The target, a glutaredoxin-1-like protein from Boreoeutheria, had this sequence: MPETRKYQYTVQILGSGRNPVMVVTTFRPFPIYRNKLRPVSLAHEFVNSKIQPGKVVVFIKPTCPYCKKTQEILSQLPFKQGVLEFVDITATDDVNEIQDYLQQLTGARTVPRVFIGKNCIGGCSDLITMQQSGELVTRLKQIGALQ

The starting design, a 94-residue minibinder, had this one: NPYDGSKQTLTEIIPLDPNDPDDYIKVRITLRPRRDSQGREVLEVETDVYYRGRFKGRRTVIIPLGSSATVEFEFEDKDGNTLTVIITQRWSAQ

The predicted pose of the binder on its target:
Amino acid sequence: MPETRKYQYTVQILGSGRNPVMVVTTFRPFPIYRNKLRPVSLAHEFVNSKIQPGKVVVFIKPTCPYCKKTQEILSQLPFKQGVLEFVDITATDDVNEIQDYLQQLTGARTVPRVFIGKNCIGGCSDLITMQQSGELVTRLKQIGALQ
Amino acid sequence: NPYDGSKQTLTEIIPLDPNDPDDYIKVRITLRPRRDSQGREVLEVETDVYYRGRFKGRRTVIIPLGSSATVEFEFEDKDGNTLTVIITQRWSAQ
Repeated sequence: MPETRKYQYTVQILGSGRNPVMVVTTFRPFPIYRNKLRPVSLAHEFVNSKIQPGKVVVFIKPTCPYCKKTQEILSQLPFKQGVLEFVDITATDDVNEIQDYLQQLTGARTVPRVFIGKNCIGGCSDLITMQQSGELVTRLKQIGALQ
Repeated sequence: NPYDGSKQTLTEIIPLDPNDPDDYIKVRITLRPRRDSQGREVLEVETDVYYRGRFKGRRTVIIPLGSSATVEFEFEDKDGNTLTVIITQRWSAQ
């Protein structure tokens, strides 16, 4: 017999010169077959599943100021649908395994960890350097990431 | 697969400027129930945000049963002012 779960969310929009907008959606019940739930992938499989040609993926922790700056820079660009993804690693069941794998894969375990296609370009300071030189837009166009 | 068929996609469209029908936020949320390595129920949540039809990014989080998470998007509106979209999410057995 399936069990039912409740999902709730609140959207809050803040902006200069705008009234705050709140949208509250009542729960979305959905059936759960607990003995058939698929496991979350191992850390290396999880990370590797996110890194794909033609995508831009940033591994983040939500409280990190450099992660927020990275999001600000990238969100200004006209990415094609589905290309830009920020992955919060703190909500996984093993943050340390993910960071250890990022260390193995890229040479650094810190966030943000920025991938353009399959290539890690580094963290926030590396992204800023690429932005200031014009290389960021050039590189994103080369992989077909922008509209 | 009915056992993997718990995936749900939810969409919210939020108009901002009542005099500009193109000035809106779209939020698309995809929910995938999973188990962690200890067999506990978790929810994999992908949140996509669009402003004026332009994709602004995706945030992916994993939320343990009975817990909540917040994702935040920040970008410029049509006038160059900062817009902040904050999405607080919770799921539970109730």

The site centred on two exposed target strands. Binder strand 6 paired with the one running from Lys6 to Leu14, and binder strand 4 with the one from Leu84 to Asp88. Charged loops and a helix carrying Lys68, Gln71 and Glu72 bordered them on the target. All structures and binding changes here came from a model's predictions for each mutant, and none was measured. Each mutant was compared with its parent, the best design up to that point.

The first mutant changed arginine 35 to lysine and phenylalanine 75 to methionine. Arg35 had paired its backbone with target Arg38 and Val40, while Phe75 grazed target Ser75. In predicted binding, the mutant was on par with the parent, which was retained. Lys35 kept the pairing and Met75 made no lasting contact, so neither original side chain seemed essential.

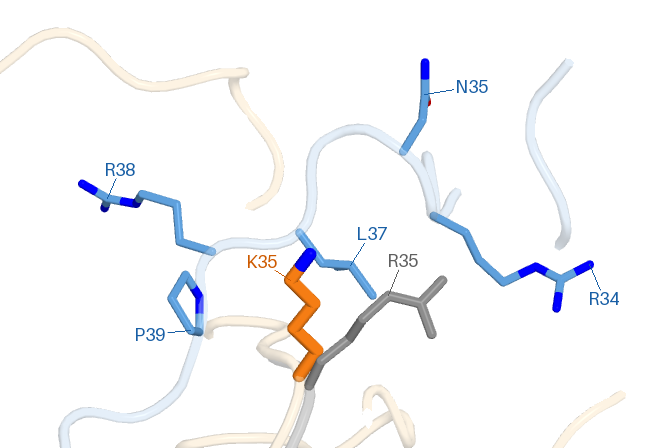
Arginine 35 to lysine beside target Arg34, Leu37, Arg38 and Pro39, with the old side chain gray, the new one orange and target residues blue. Here and below, any dashes link polar atoms that lie close in one sampled model; only those that persist from model to model count as bonds in the text.

Leucine 31 to aspartate replaced a side chain that lay against target Tyr7. Modelled binding was essentially unchanged, and the substitution was not kept. Asp31 formed a salt bridge with target Arg28, which may have offset the lost hydrophobic contact.

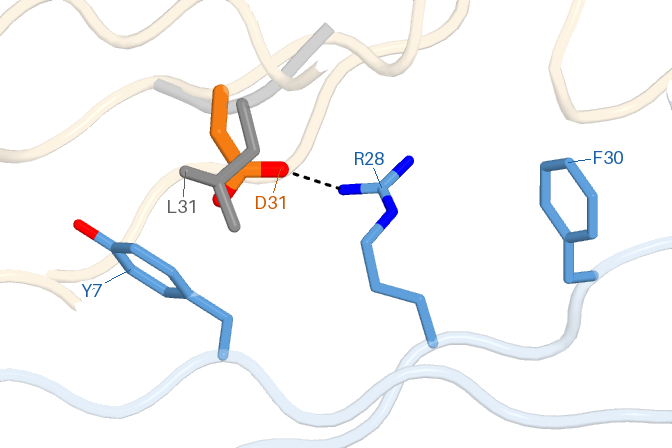
Leucine 31 to aspartate, with target Tyr7, Arg28 and Phe30.

Tyrosine 3 to proline was combined with threonine 84 to glutamate. Tyr3 had rested on target Tyr33, and Thr84 had paired its backbone with target Leu14. The mutant was predicted to underperform the parent by a wide margin and was dropped. It could not be placed reliably on the target, so there were no contacts to explain the loss.

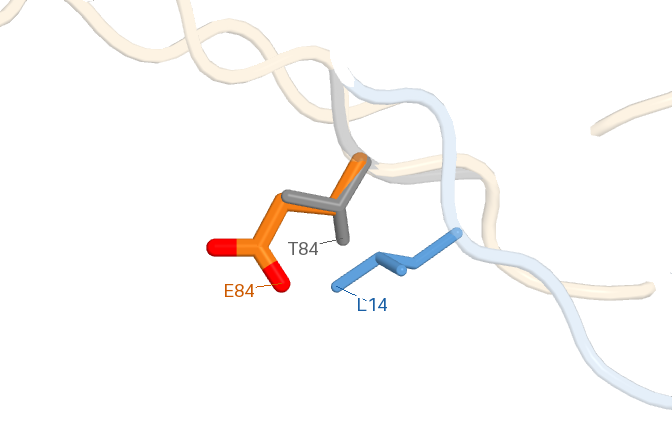
Threonine 84 to glutamate, overlaid on the parent's pose near target Leu14.

Serine 92 to aspartate altered a strand 6 residue whose backbone bonded to target Lys6. It shifted computed binding favorably, and this mutant became the parent. Asp92 kept the backbone bond, while binder Leu43 gained contact with target Phe30 and binder Ile62 with target Phe46. A negative charge may have suited target Arg5 and Lys6, although no salt bridge from Asp92 appeared.

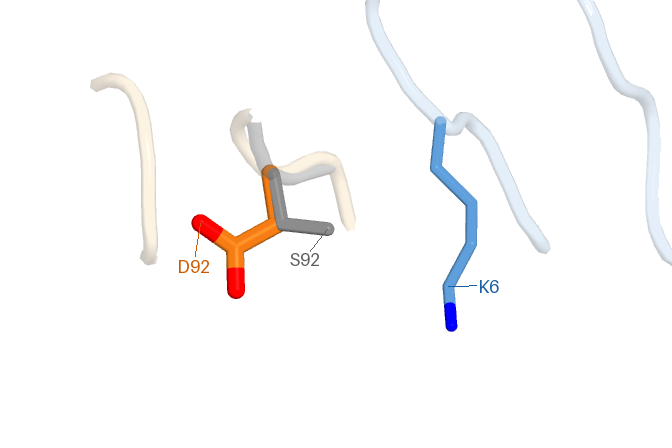
Serine 92 to aspartate, with target Lys6.

Glutamate 72 to lysine came with glutamate 76 to threonine. Binder Glu72 had formed a salt bridge with target Lys68, and Glu76 had brushed target Gln76. The pair presumably made the binder inferior to the parent and was discarded. Neither new residue held a contact. Charge reversal near target Lys68 was a plausible cause, though it was not tested alone at this position.

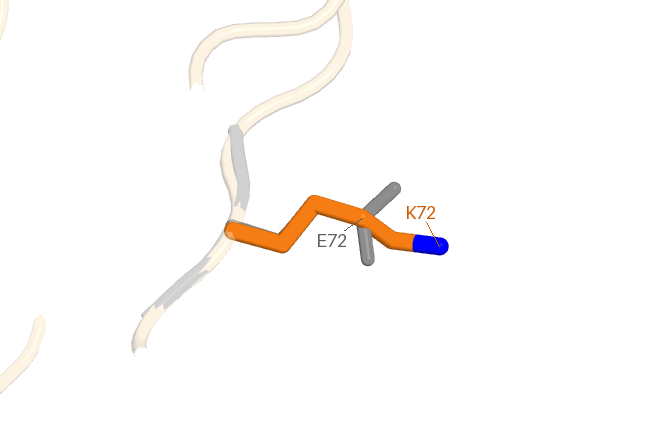
Glutamate 72 to lysine, with the parent overlaid on the new pose and no target residue near enough to draw.

Leucine 83 to glutamine affected a residue in light contact with target Ile13 and Leu14. Predicted binding deteriorated, so the leucine stayed. Gln83 hydrogen-bonded to the backbone of target Gly15 and Ser16, but binder Leu16 lost its contact with target Ile13. The new bonds apparently did not repay placing a polar group beside this hydrophobic patch.

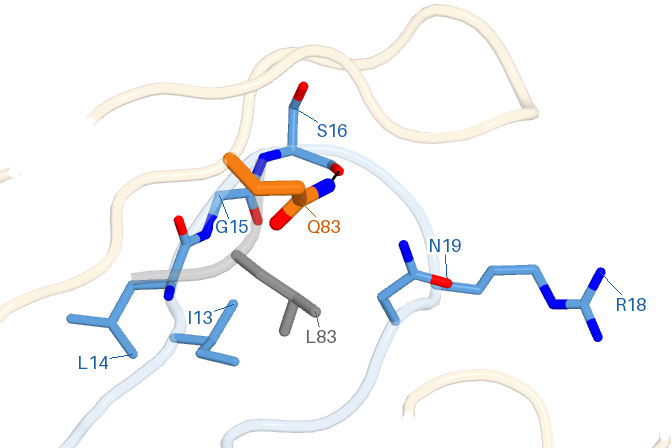
Leucine 83 to glutamine, with target Ile13, Leu14, Gly15 and Ser16.

Threonine 84 to glutamate returned, now with glutamine 89 to histidine. Thr84 had paired with the backbone of target Leu14, and Gln89 had lain against target Tyr7. In the model this mutant performed like the parent and did not replace it. Glu84 kept the pairing, and His89 hydrogen-bonded to target Tyr7. Tolerance of Glu84 here pointed to Pro3 as the likelier cause of the earlier loss, although the parents differed.

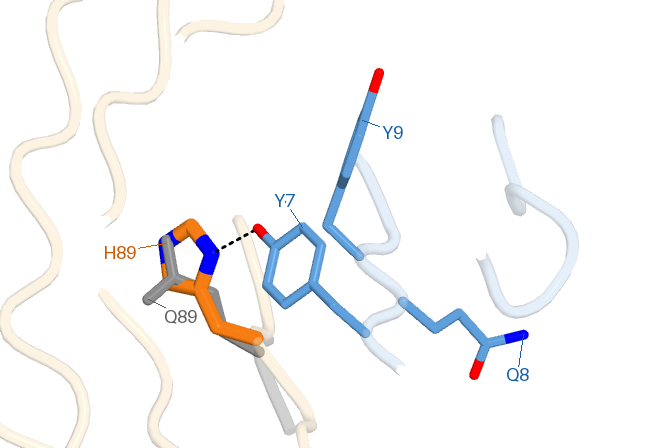
Glutamine 89 to histidine, with target Tyr7, Gln8 and Tyr9.

Leucine 43 to phenylalanine enlarged a side chain that touched target Tyr7 and Phe30. It left predicted binding about where it was and was not adopted. The ring met the same two aromatic residues, suggesting that leucine already supplied the useful contact.

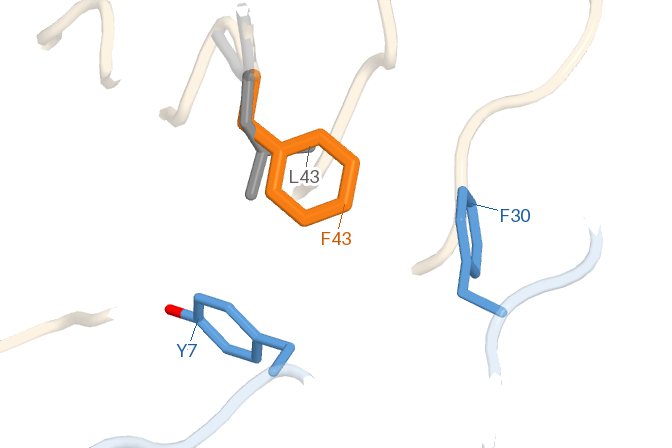
Leucine 43 to phenylalanine, with target Tyr7 and Phe30.

Isoleucine 62 to histidine changed a residue nestled against target Val40, Phe46 and Thr92. The mutant was expected to bind less well than the parent and was set aside. His62 reached only Val40 of the three. A flat, polar ring probably fitted this largely nonpolar surface less well than a branched aliphatic chain.

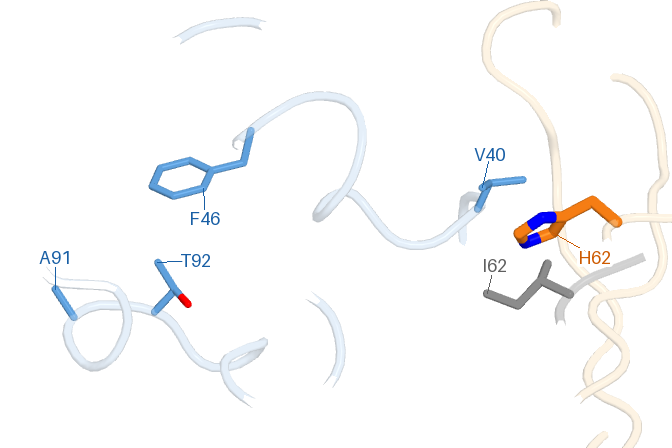
Isoleucine 62 to histidine, with target Val40, Phe46, Ala91 and Thr92.

Phenylalanine 55 to leucine removed a ring that had covered target Phe79, Gln81, Gly82 and Leu84. Computed binding declined, and the parent was kept. Leu55 made no persistent contact with the target. Hydrophobicity alone seemed insufficient here, where the ring's reach and broad face probably mattered.

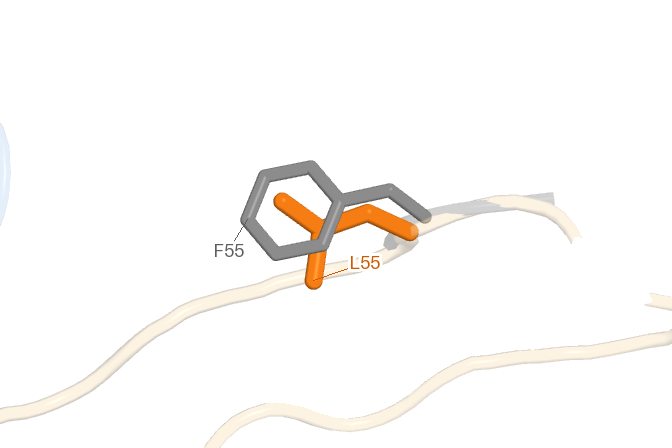
Phenylalanine 55 to leucine, with the parent overlaid on the new pose and no target residue within drawing range.

Glutamate 74 to lysine reversed a charge that formed a salt bridge with target Lys68 but also sat near target Glu72. The mutant fell short of the parent in predicted binding and was not carried forward. Lys74 engaged neither residue, and salt bridges from binder Arg40 to target Asp93 and binder Glu44 to target Lys50 also disappeared. As at position 72, an acid seemed the better match for target Lys68.

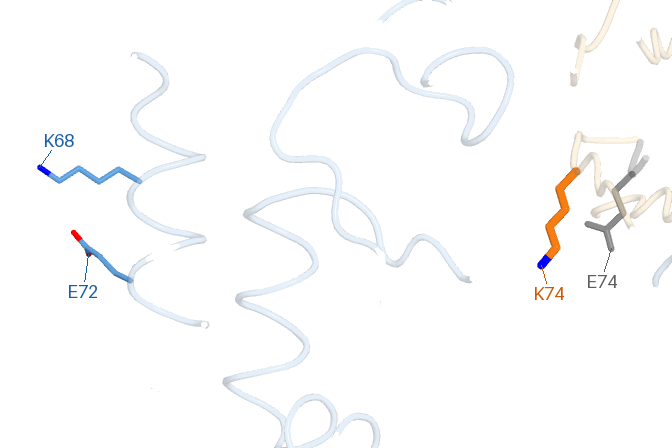
Glutamate 74 to lysine, with target Lys68 and Glu72.

Glutamate 41 to aspartate was paired with arginine 59 to tyrosine. Glu41 had formed a salt bridge with target Arg5 and touched target Leu37, while Arg59 had contacted target Gln71 and Phe86. Together they shifted predicted binding strongly upward, and the mutant became the parent. Asp41 bridged both target Arg5 and Arg34. Tyr59 lay against target Ile60 and Asp88 and hydrogen-bonded to the latter. The shorter acid may have sat better between the arginines, and the tyrosine offered both packing and a hydroxyl, but their contributions were not separated.

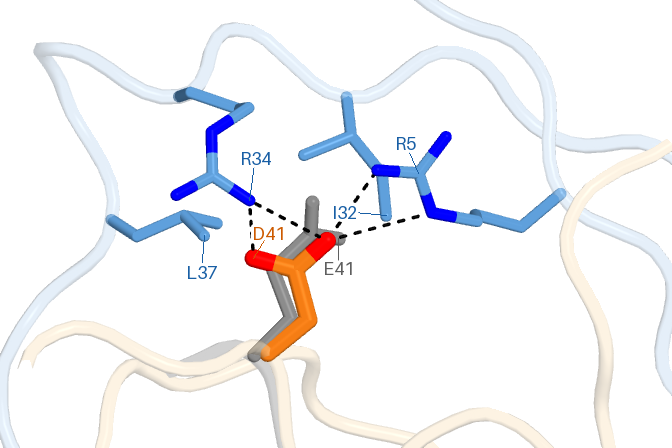
Glutamate 41 to aspartate, with target Arg5, Ile32, Arg34 and Leu37.

Arginine 35 to tyrosine was tried with glutamate 44 to aspartate. Arg35 had bonded to the backbone of target Arg34, Arg38 and Val40, and Glu44 had formed a salt bridge with target Lys50. Predicted binding was far inferior to the parent's, and both were dropped. Tyr35 only grazed target Ile32, and Asp44 held no contact. The lost backbone pairing was the likelier cause, since the Leu43 mutant had shed the same salt bridge with little effect.

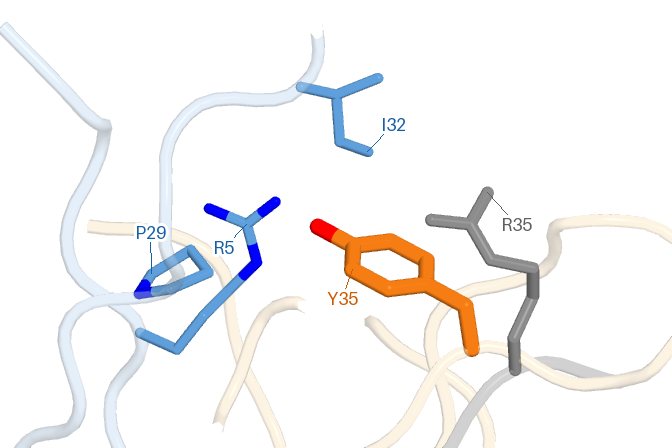
Arginine 35 to tyrosine, with the parent overlaid on the new pose near target Arg5, Pro29 and Ile32.

Proline 15 to isoleucine accompanied phenylalanine 73 to alanine. The old residues had made only glancing contact, with target Met22 and Gln71 respectively. Modelled binding deteriorated sharply, and the parent stood. No dependable pose emerged. Such slight contacts did not explain the loss, and one or both residues may instead have supported the binder's own fold.

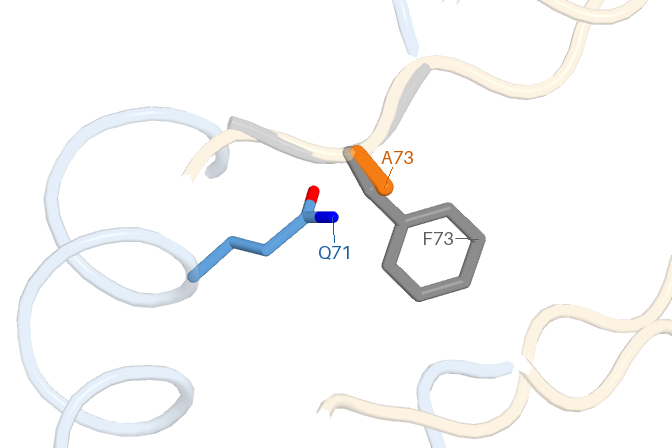
Phenylalanine 73 to alanine, overlaid on the parent's pose near target Gln71.

Leucine 10 to tyrosine added bulk at a position touching target Tyr7, Tyr9 and Arg28. The mutant was predicted to perform much like the parent and was not kept. Tyr10 touched the same three residues, so this surface appeared to accept either side chain.

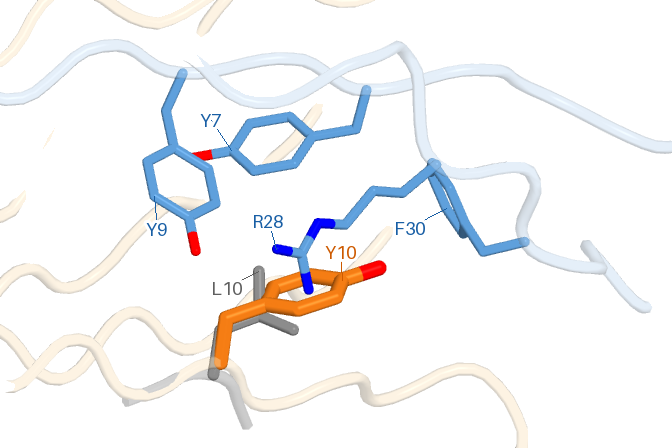
Leucine 10 to tyrosine, with target Tyr7, Tyr9, Arg28 and Phe30.

Leucine 83 to methionine revisited a residue that by now sat against target Ile13. Computed binding stayed about level, and leucine was retained. Met83 preserved the contact. Taken with the glutamine mutant, this suggested that nonpolar character mattered more here than exact shape.

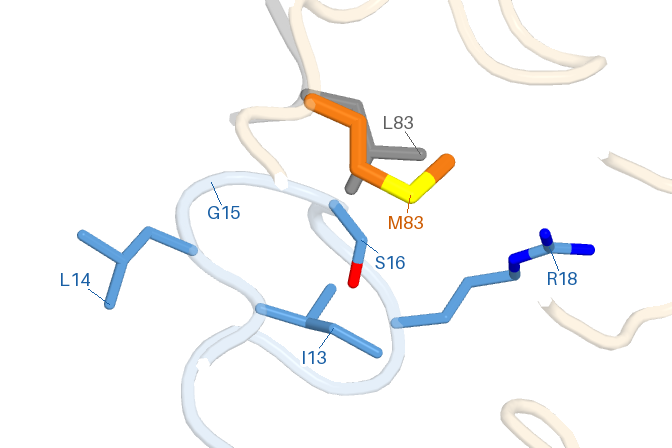
Leucine 83 to methionine, with target Ile13, Leu14, Gly15 and Ser16.

Isoleucine 14 to valine came with alanine 93 to glutamine. Ile14 had touched target Val11, Ile13 and Met22, while Ala93 skimmed target Thr4 and Arg5. The pair presumably left binding on par with the parent and was not adopted. Val14 met target Ile13, Val21 and Val23, apparently trading one set of hydrophobic contacts for another, and Gln93 remained peripheral.

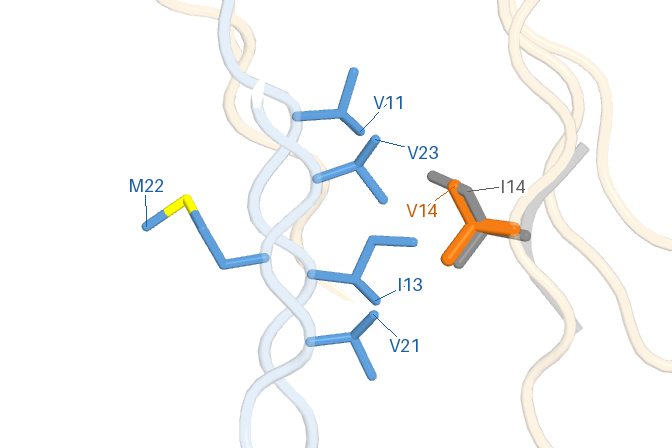
Isoleucine 14 to valine, with target Val11, Ile13, Val21, Met22 and Val23.

Glutamate 12 to arginine was combined with leucine 65 to arginine. Glu12 had hydrogen-bonded to target Tyr9, and Leu65 had lain against target Arg5. Predicted binding fell far below the parent's, and the mutant was discarded. The binder shifted position, with Arg12 making no stable contact, Arg65 just reaching target Pro29, and binder Leu10 leaving target Tyr7. Added positive charge may have been repelled by this arginine-rich face, though neither substitution was tested alone.

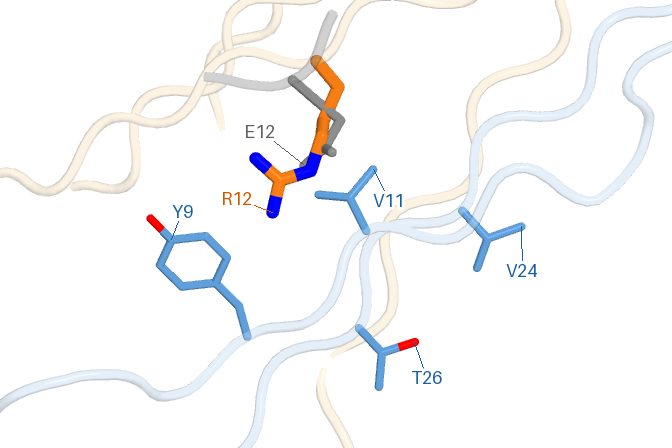
Glutamate 12 to arginine, with target Tyr9, Val11, Val24 and Thr26.

The best design overall carried serine 92 to aspartate, glutamate 41 to aspartate and arginine 59 to tyrosine. It was predicted to bind far better than the start, with a confidently modelled interface.

Its sequence was: NPYDGSKQTLTEIIPLDPNDPDDYIKVRITLRPRRDSQGRDVLEVETDVYYRGRFKGRYTVIIPLGSSATVEFEFEDKDGNTLTVIITQRWDAQ

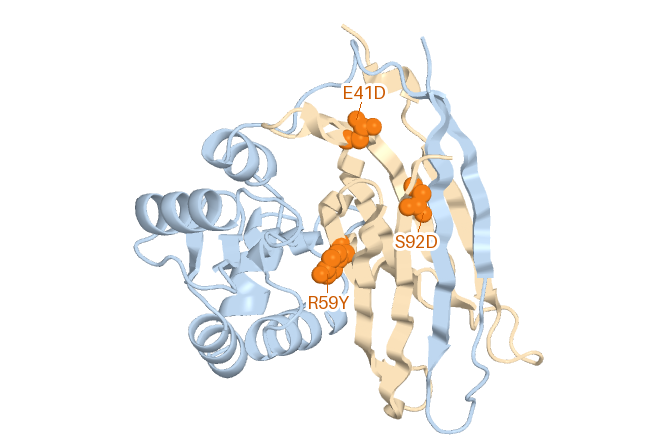
The final complex, with the target pale blue, the binder pale orange and the substituted side chains as orange spheres.

The predictions favored a binder that paired along both target strands, through positions 84 to 94 and 58 to 60, and kept the backbone bonds from position 35 to target Arg38 and Val40. They favored an aromatic ring at 55, isoleucine at 62 against target Phe46, and a nonpolar residue at 83 beside target Ile13. Hydrophobic contacts at 10, 14 and 43 tolerated changes in size. Acids were preferred at 92 and, near target Lys68, at 74 and probably 72. Aspartate at 41 and tyrosine at 59 were favored as a pair.

The predictions argued against polar residues at 62 or 83, a smaller side chain at 55, and new positive charges near target Lys68. Proline at 3, tyrosine at 35, arginine at 12 or 65, and the replacement of Pro15 or Phe73 also looked risky, although each was seen only in a double mutant.